A binder for this site on a RidA family protein has to solve a mixed chemical problem. Much of the surface is loop, where prolines, alanines and glycines offer small nonpolar patches among exposed backbone groups, while the neighbouring helix presents mostly polar and charged side chains. All structures and outcomes here are computed, with effects on binding predicted from modelled interfaces rather than measured.

The target sequence is: MPEFPPAFNAPIASAGGWLAVSGQLAMQGGHLIEGGIGPETERVIDNIEQLLESEGARLQHVVKINVYLADLDDYAVMNETMARRFGAHRPARTTIGAQLVRGARVEMEVWAYTGSLG

The starting design, an 81-residue minibinder, is: MRTRAERFRDELLDFLYLYYGGQNPDLRSAIREADLDDPETLEAVFDELFDVIRQIPDESLRRNAERRARRLRERMLRELR

Computed backbone of the complex, before any changes:
């Protein structure tokens, strides 16, 4: 399995009440999982949630999501998975097709806000 | 359903991935083989992880990694109590 060089960037960064989460792949235990777009979308959201929780935030604090799909035919399953995981919360979202690292099907990055909203 | 030790192992391996792309075969092997339900062993794994983190050249990234590793350690030890 090819290895990446050491990361330039932090997996999550904070400033002024905002959290920026680097693009997450469906990694578990150091490996990209298999199982198709549904399980992979679930795993990506799990990984984002874990990073947010390490900074005291939850999925409900997400304001914006960028979704990158290797195959846009996967949109419907990805969308259904996100709808279930976010419950009633509806962040802003962009979804585009892109060639992804490691042969991933889906990558997501998020911005979350934990400050006071007046 | 994953056991606590399996979950701890996955989280530590994912930490190594996020900062090193999975590199550091000695630490990776130690994480895979350790009895992570044993607090002394879990502490020893974190001591090794902190040694690796201290080698990150960029101060901002090093501080980010250290803070997150300290929080991860605190949570895992709390779960063992």
């Amino acid at each position: 399995m090819p290895e990446f060089p050491p990361a330039f960037n932090a997996p999550i960064a904070s400033a002024g009440g905002w959290l920026a989460v680097s693009g997450q792949l469906a990694m578990q235990g150091g490996h990209l999982i298999e199982g198709g777009i549904g399980p992979e979308t679930e795993r990506v959201i799990d990984n984002i949630e874990q990073l947010l929780e390490s900074e005291g935030a939850r999925l409900q604090h997400v304001v914006k999501i960028n979704v990158y799909l290797a195959d846009l035919d996967d949109y419907a399953v990805m969308n259904e998975t996100m709808a279930r995981r976010f419950g009633a919360h509806r962040p802003a979202r962009t979804t585009i097709g892109a060639q992804l690292v490691r042969g991933a099907r889906v990558e997501m990055e998020v911005w979350a806000y934990t400050g006071s909203l007046g | 359903m994953r056991t606590r030790a399996e979950r701890f192992r996955d989280e530590l391996l994912d930490f190594l991935y996020l900062y090193y792309g999975g590199q550091n075969p000695d630490l990776r092997s130690a994480i895979r083989e350790a009895d992570l339900d044993d607090p002394e062993t879990l502490e020893a794994v974190f001591d090794e992880l902190f040694d690796v983190i201290r080698q990150i050249p960029d101060e901002s990234l090093r501080r980010n990694a250290e803070r997150r590793a300290r929080r991860l350690r605190e949570r895992m030890l709390r779960e063992l109590r």

The binder meets the target mainly through its first and fourth helices. Each design is compared with the incumbent, the best so far, and its changes are carried forward only if it takes over. Changes always refer to binder residues.

What follows from changing glutamate 11 to aspartate, in the first helix?

Prediction: The design is expected to bind about as well as the incumbent, which stays. Both acids only graze target Gln50, so shortening this side chain appears to cost little.

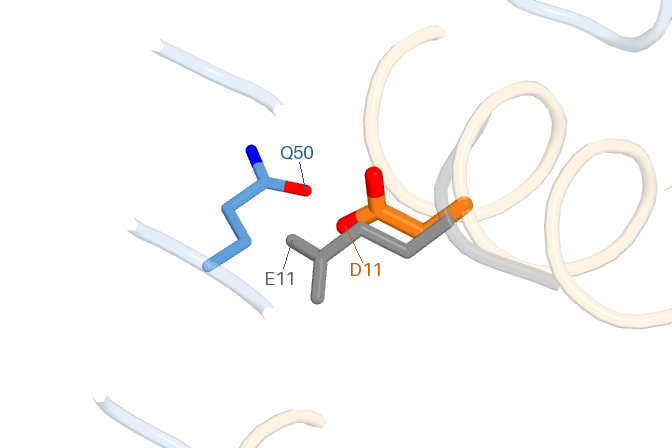
Glutamate 11 to aspartate near target Gln50, with the old side chain gray, the new one orange and target residues blue. Each close-up shows one of several predicted models, with close polar atoms joined by dashes; the discussion ignores those that don't recur across predictions.

How does leucine 18 to threonine, in the same helix, fare?

Prediction: A weaker binder is expected. Leu18 rests against target Pro11, whereas the threonine design cannot be placed reliably. A shorter, more polar side chain probably covers the proline ring less well.

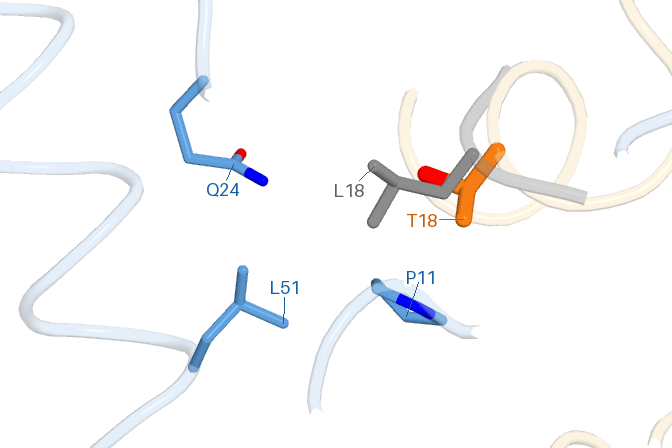
Leucine 18 to threonine, with target Pro11, Gln24 and Leu51.

What about arginine 68 to glycine, in the fourth helix?

Prediction: Expected binding is essentially unchanged, and the incumbent stays. Arg68 brushes target Pro11, Ile12, Leu51, Ser54 and Glu55; glycine makes no lasting contact, though binder Arg71 now lies against Glu55. The arginine seems to contribute little.

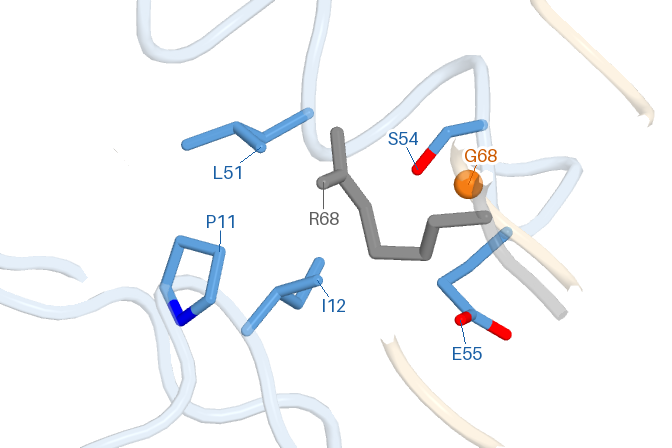
Arginine 68 to glycine, with target Pro11, Ile12, Leu51, Ser54 and Glu55.

What is the effect of arginine 2 to glutamine, at the binder's N-terminus?

Prediction: The design is expected to be neither stronger nor weaker, and is not adopted. Either residue just skims target Gln28. Binder Asp10 gains a hydrogen bond to Gln28, without evident benefit.

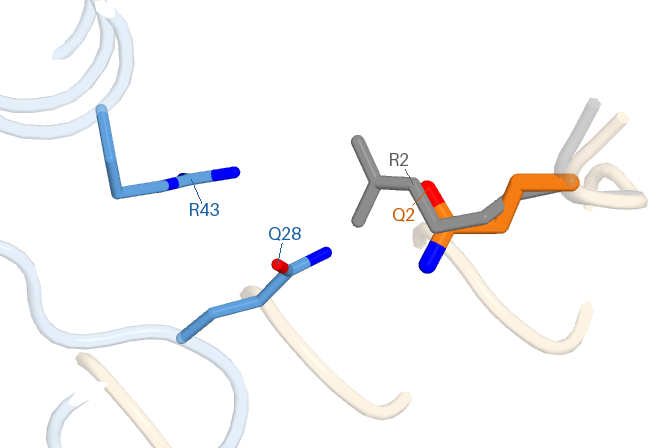
Arginine 2 to glutamine, with target Gln28 and Arg43.

What happens when tyrosine 19 to phenylalanine is paired with asparagine 64 to serine?

Prediction: This is expected to be a much weaker binder. In the incumbent, Tyr19 in the first helix lies against target Pro11 and makes a backbone-to-backbone hydrogen bond with Ala7, while Asn64 in the fourth hydrogen-bonds to the backbone of target Ile12. The new design has no dependable pose. Serine may be too short to reach Ile12, but the loss of the tyrosine hydroxyl could also matter.

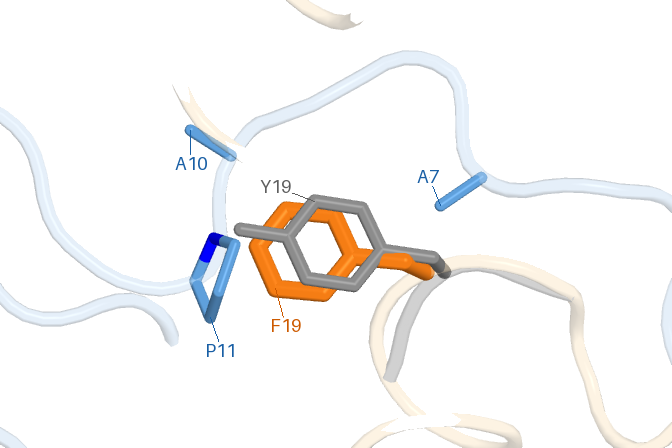
Tyrosine 19 to phenylalanine, laid onto the earlier design's pose, with target Ala7, Ala10 and Pro11.

How does tyrosine 17 to leucine, in the first helix, compare?

Prediction: The change is expected to make a weaker binder. Tyr17 lies against target Met27 and Arg102, and with leucine the binding position becomes uncertain. An aromatic face generally suits both methionine and arginine, and leucine probably cannot supply that broad, flat surface.

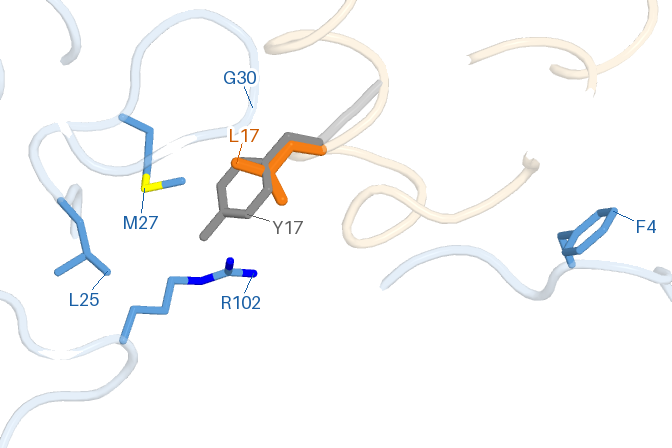
Tyrosine 17 to leucine, with target Phe4, Leu25, Met27, Gly30 and Arg102.

What comes of glutamine 23 to arginine together with arginine 75 to methionine?

Prediction: Binding is expected to stay level, so the incumbent remains. Loop residue 23 goes from grazing target Phe4 to resting on it, while residue 75 in the fourth helix loses its faint touch on Gln50. Binder Asp14 gains a salt bridge with target Arg43, and Arg68 a hydrogen bond to target Gln50. Binder Arg71 trades its bond to the Ser54 backbone for contact with Glu53. These gains and losses may cancel.

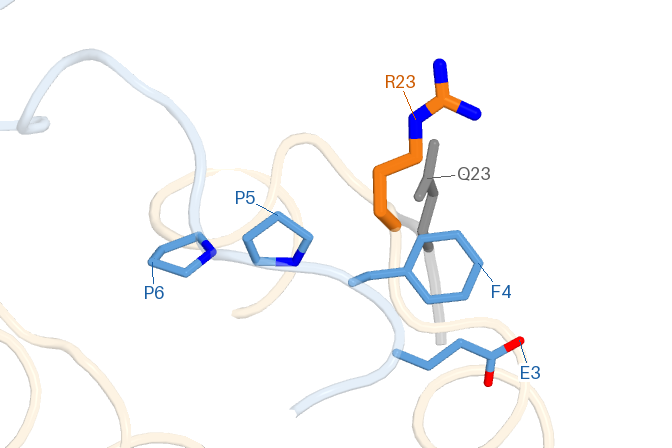
Glutamine 23 to arginine, with target Glu3, Phe4, Pro5 and Pro6.

Where does leucine 61 to threonine, in the fourth helix, leave the design?

Prediction: It is expected to match the incumbent, which stays. Leu61 sits against target Ala10, whereas threonine only brushes Ala10 and Pro11. New contacts from binder Leu18 to target Leu51 and from binder Gln23 to target Phe4 may compensate.

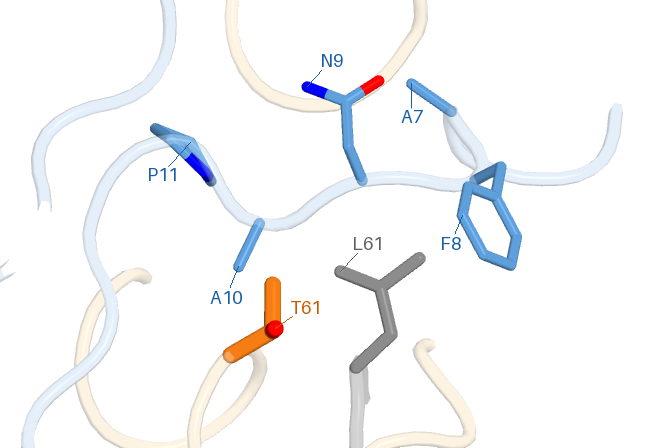
Leucine 61 to threonine, beside the target loop from Ala7 to Pro11.

How do asparagine 64 to phenylalanine and arginine 75 to glutamate fare together?

Prediction: The pair is expected to give a weaker binder, and no reliable pose emerges. Phenylalanine's side chain cannot reproduce the hydrogen bond from Asn64 to the target Ile12 backbone. Arg75 only skims target Gln50, making position 64 the likelier cause, though the charge reversal could contribute.

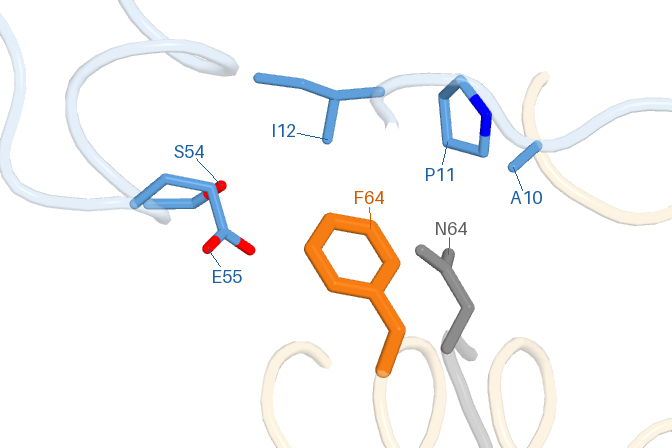
Asparagine 64 to phenylalanine, with target Ala10, Pro11, Ile12, Ser54 and Glu55.

What about tyrosine 20 to lysine with leucine 61 to valine?

Prediction: A far weaker binder is expected. Tyr20, in the first helix, lightly touches target Phe4, Pro5 and Pro6, and Leu61 meets Ala10; the new design cannot be positioned with confidence. Since threonine, similar in shape to valine, is tolerated at 61, a charge beside the nonpolar loop is the more plausible cause, but neither change is tested alone.

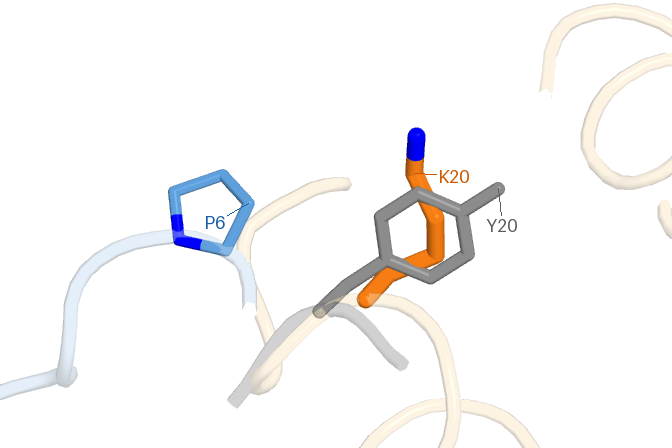
Tyrosine 20 to lysine, with target Pro6.

What does tyrosine 17 to isoleucine do?

Prediction: This design is expected to be a much weaker binder. The ring that meets target Met27 and Arg102 is gone, and the pose is unresolved. With leucine also falling short, nonpolar character alone seems insufficient, and isoleucine's branching near the backbone may additionally suit the helix poorly.

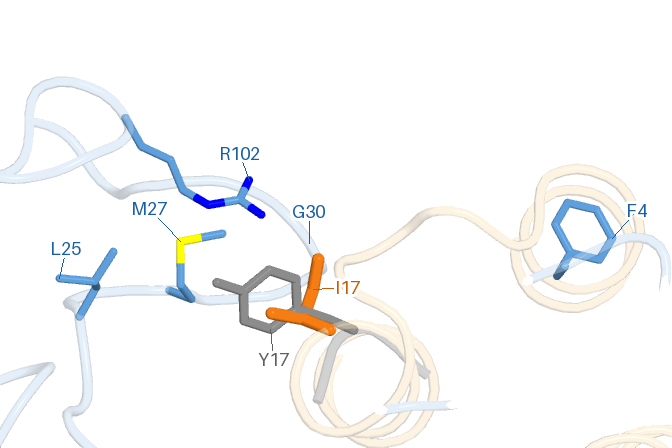
Tyrosine 17 to isoleucine, with target Phe4, Leu25, Met27, Gly30 and Arg102.

How does leucine 61 to lysine compare?

Prediction: The result is expected to be a far weaker binder. Leucine contacts target Ala10, but the lysine design finds no trustworthy placement. This spot accepts the small, neutral threonine, so the trouble probably lies in lysine's charge or length.

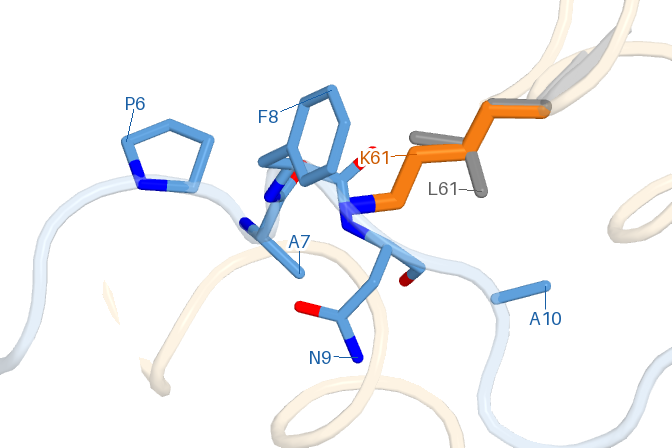
Leucine 61 to lysine, laid onto the earlier design's pose, beside target Pro6 through Ala10.

What follows from glycine 21 to glutamate, in the loop after the first helix?

Prediction: A stronger binder is expected, and it becomes the incumbent. Gly21 scarcely reaches target Arg102, while glutamate settles against target Ala7. The added contact may explain the gain; attraction to Arg102 is conceivable, but no salt bridge appears.

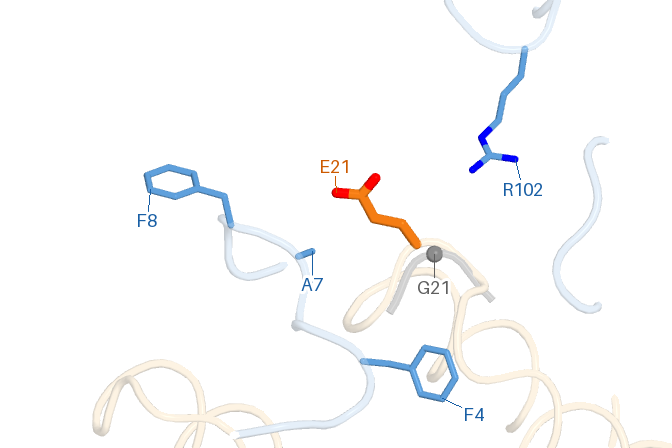
Glycine 21 to glutamate, with target Phe4, Ala7, Phe8 and Arg102.

What is the effect of arginine 68 to tyrosine?

Prediction: This design is expected to be a stronger binder and takes over, keeping Glu21. In the outgoing incumbent, Arg68 hydrogen-bonds to target Ser54. Tyrosine instead bonds to Gln50 and lies against Leu51 and Ser54. A ring with a polar tip seems to use this partly nonpolar helix face in a way neither arginine nor glycine does.

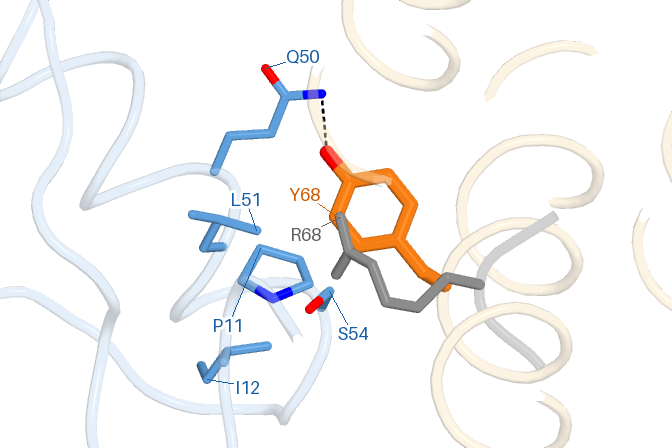
Arginine 68 to tyrosine, with target Pro11, Ile12, Gln50, Leu51 and Ser54.

What about glutamate 48 to alanine, in the third helix?

Prediction: No real difference in binding is expected, and the change is dropped. Neither side chain keeps any contact with the target.

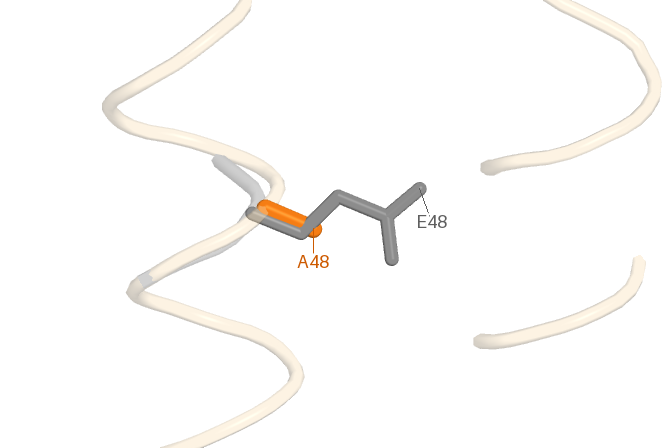
Glutamate 48 to alanine, with no target residue near enough to draw.

What happens with glutamine 55 to arginine plus arginine 71 to tryptophan?

Prediction: This is expected to be a much stronger binder, and both changes enter the incumbent. Binder residue 55, in the third helix, has no lasting target contact before or after. In the fourth helix, Arg71 touches target Ser54 and bonds to its backbone, whereas tryptophan gives up that bond and spreads across Gln50, Glu53 and Ser54. The broader contact is the likely source of the gain, although the two changes are not separated.

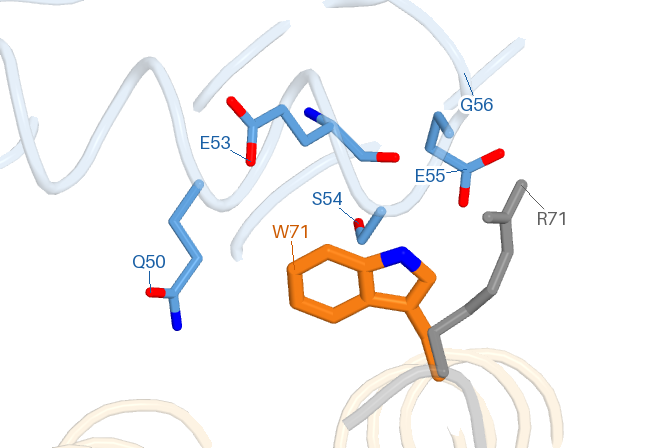
Arginine 71 to tryptophan, with target Gln50, Glu53, Ser54, Glu55 and Gly56.

How does asparagine 64 to alanine fare?

Prediction: A much weaker binder is expected. The hydrogen bond to the target Ile12 backbone disappears, and alanine merely grazes Ile12 and Glu55. Extra contact between binder Arg67 and target Glu55 does not make up for it. This single change points to the asparagine's bond as important, consistent with the paired designs carrying serine or phenylalanine here.

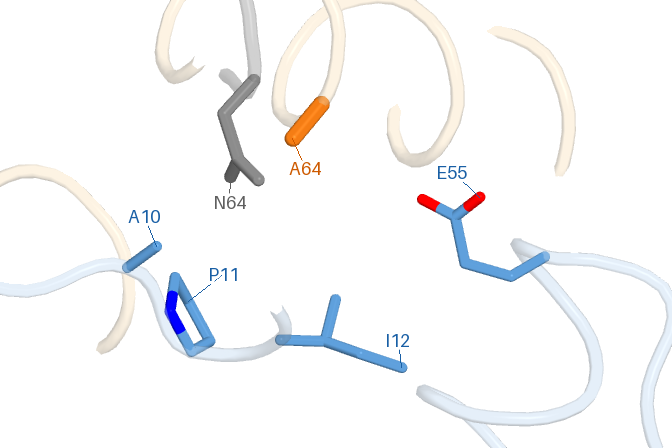
Asparagine 64 to alanine, with target Ala10, Pro11, Ile12 and Glu55.

What comes of leucine 13 to lysine with proline 25 to serine?

Prediction: Together they are expected to make a far weaker binder. In the first helix, lysine keeps leucine's contact with target Gly29, but serine in the second loses proline's contact with target Phe4. Binder Tyr19 also loses its backbone bond to Ala7, and Tyr20 and Gln23 their contacts with Pro6 and Phe4. This suggests that Pro25 helps hold the target's N-terminal loop, though Lys13 may share the responsibility.

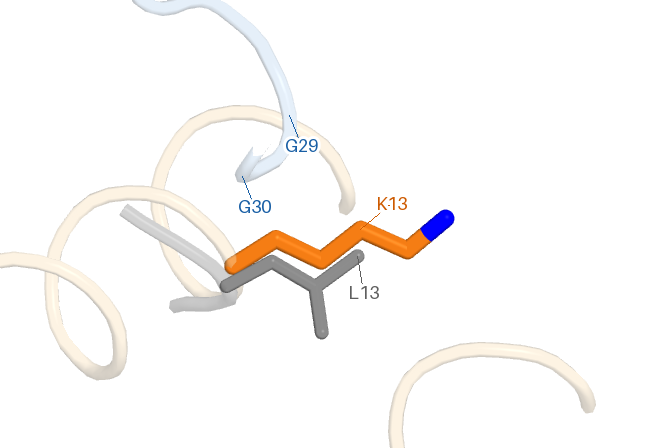
Leucine 13 to lysine, with target Gly29 and Gly30.

The best design overall carries glycine 21 to glutamate, glutamine 55 to arginine, arginine 68 to tyrosine and arginine 71 to tryptophan. It is expected to be a much stronger binder than the start, and its interface is modelled with confidence.

Its sequence is: MRTRAERFRDELLDFLYLYYEGQNPDLRSAIREADLDDPETLEAVFDELFDVIRRIPDESLRRNAERYARWLRERMLRELR

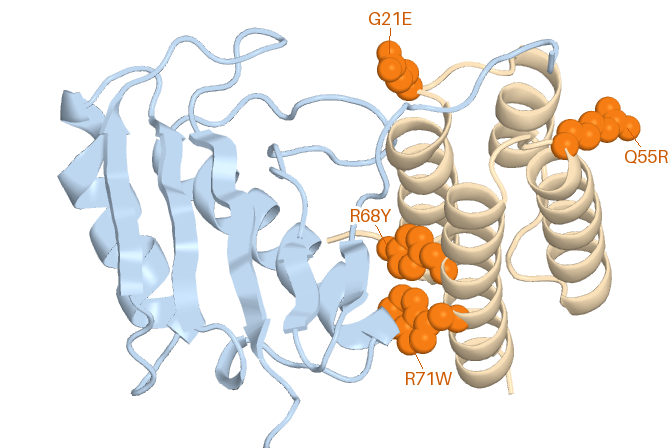
The final complex, with the target pale blue, the binder pale orange and side chains that differ from the start as orange spheres.

Against this target, the predictions favor aromatic side chains on the broader surfaces: binder Tyr17 against target Met27 and Arg102, and Tyr68 and probably Trp71 along the target helix from Gln50 to Ser54. At the target's N-terminal loop, they favor Asn64 bonding to the Ile12 backbone, Leu18 on Pro11, Glu21 against Ala7 and an uncharged residue, leucine or threonine, at 61. Binder Tyr19, Tyr20, Leu13 and Pro25 also look worth keeping, on evidence from paired changes only. The modelled interface further retains binder Asp14 bonding to the backbone of target Gly29 and Gly30, and binder Arg67 pairing with target Glu55, though neither is tested.

The predictions disfavor leucine or isoleucine at 17, threonine at 18, lysine at 61 and loss of the amide at 64. The changes tried at peripheral positions 2, 11 and 48 make little predicted difference.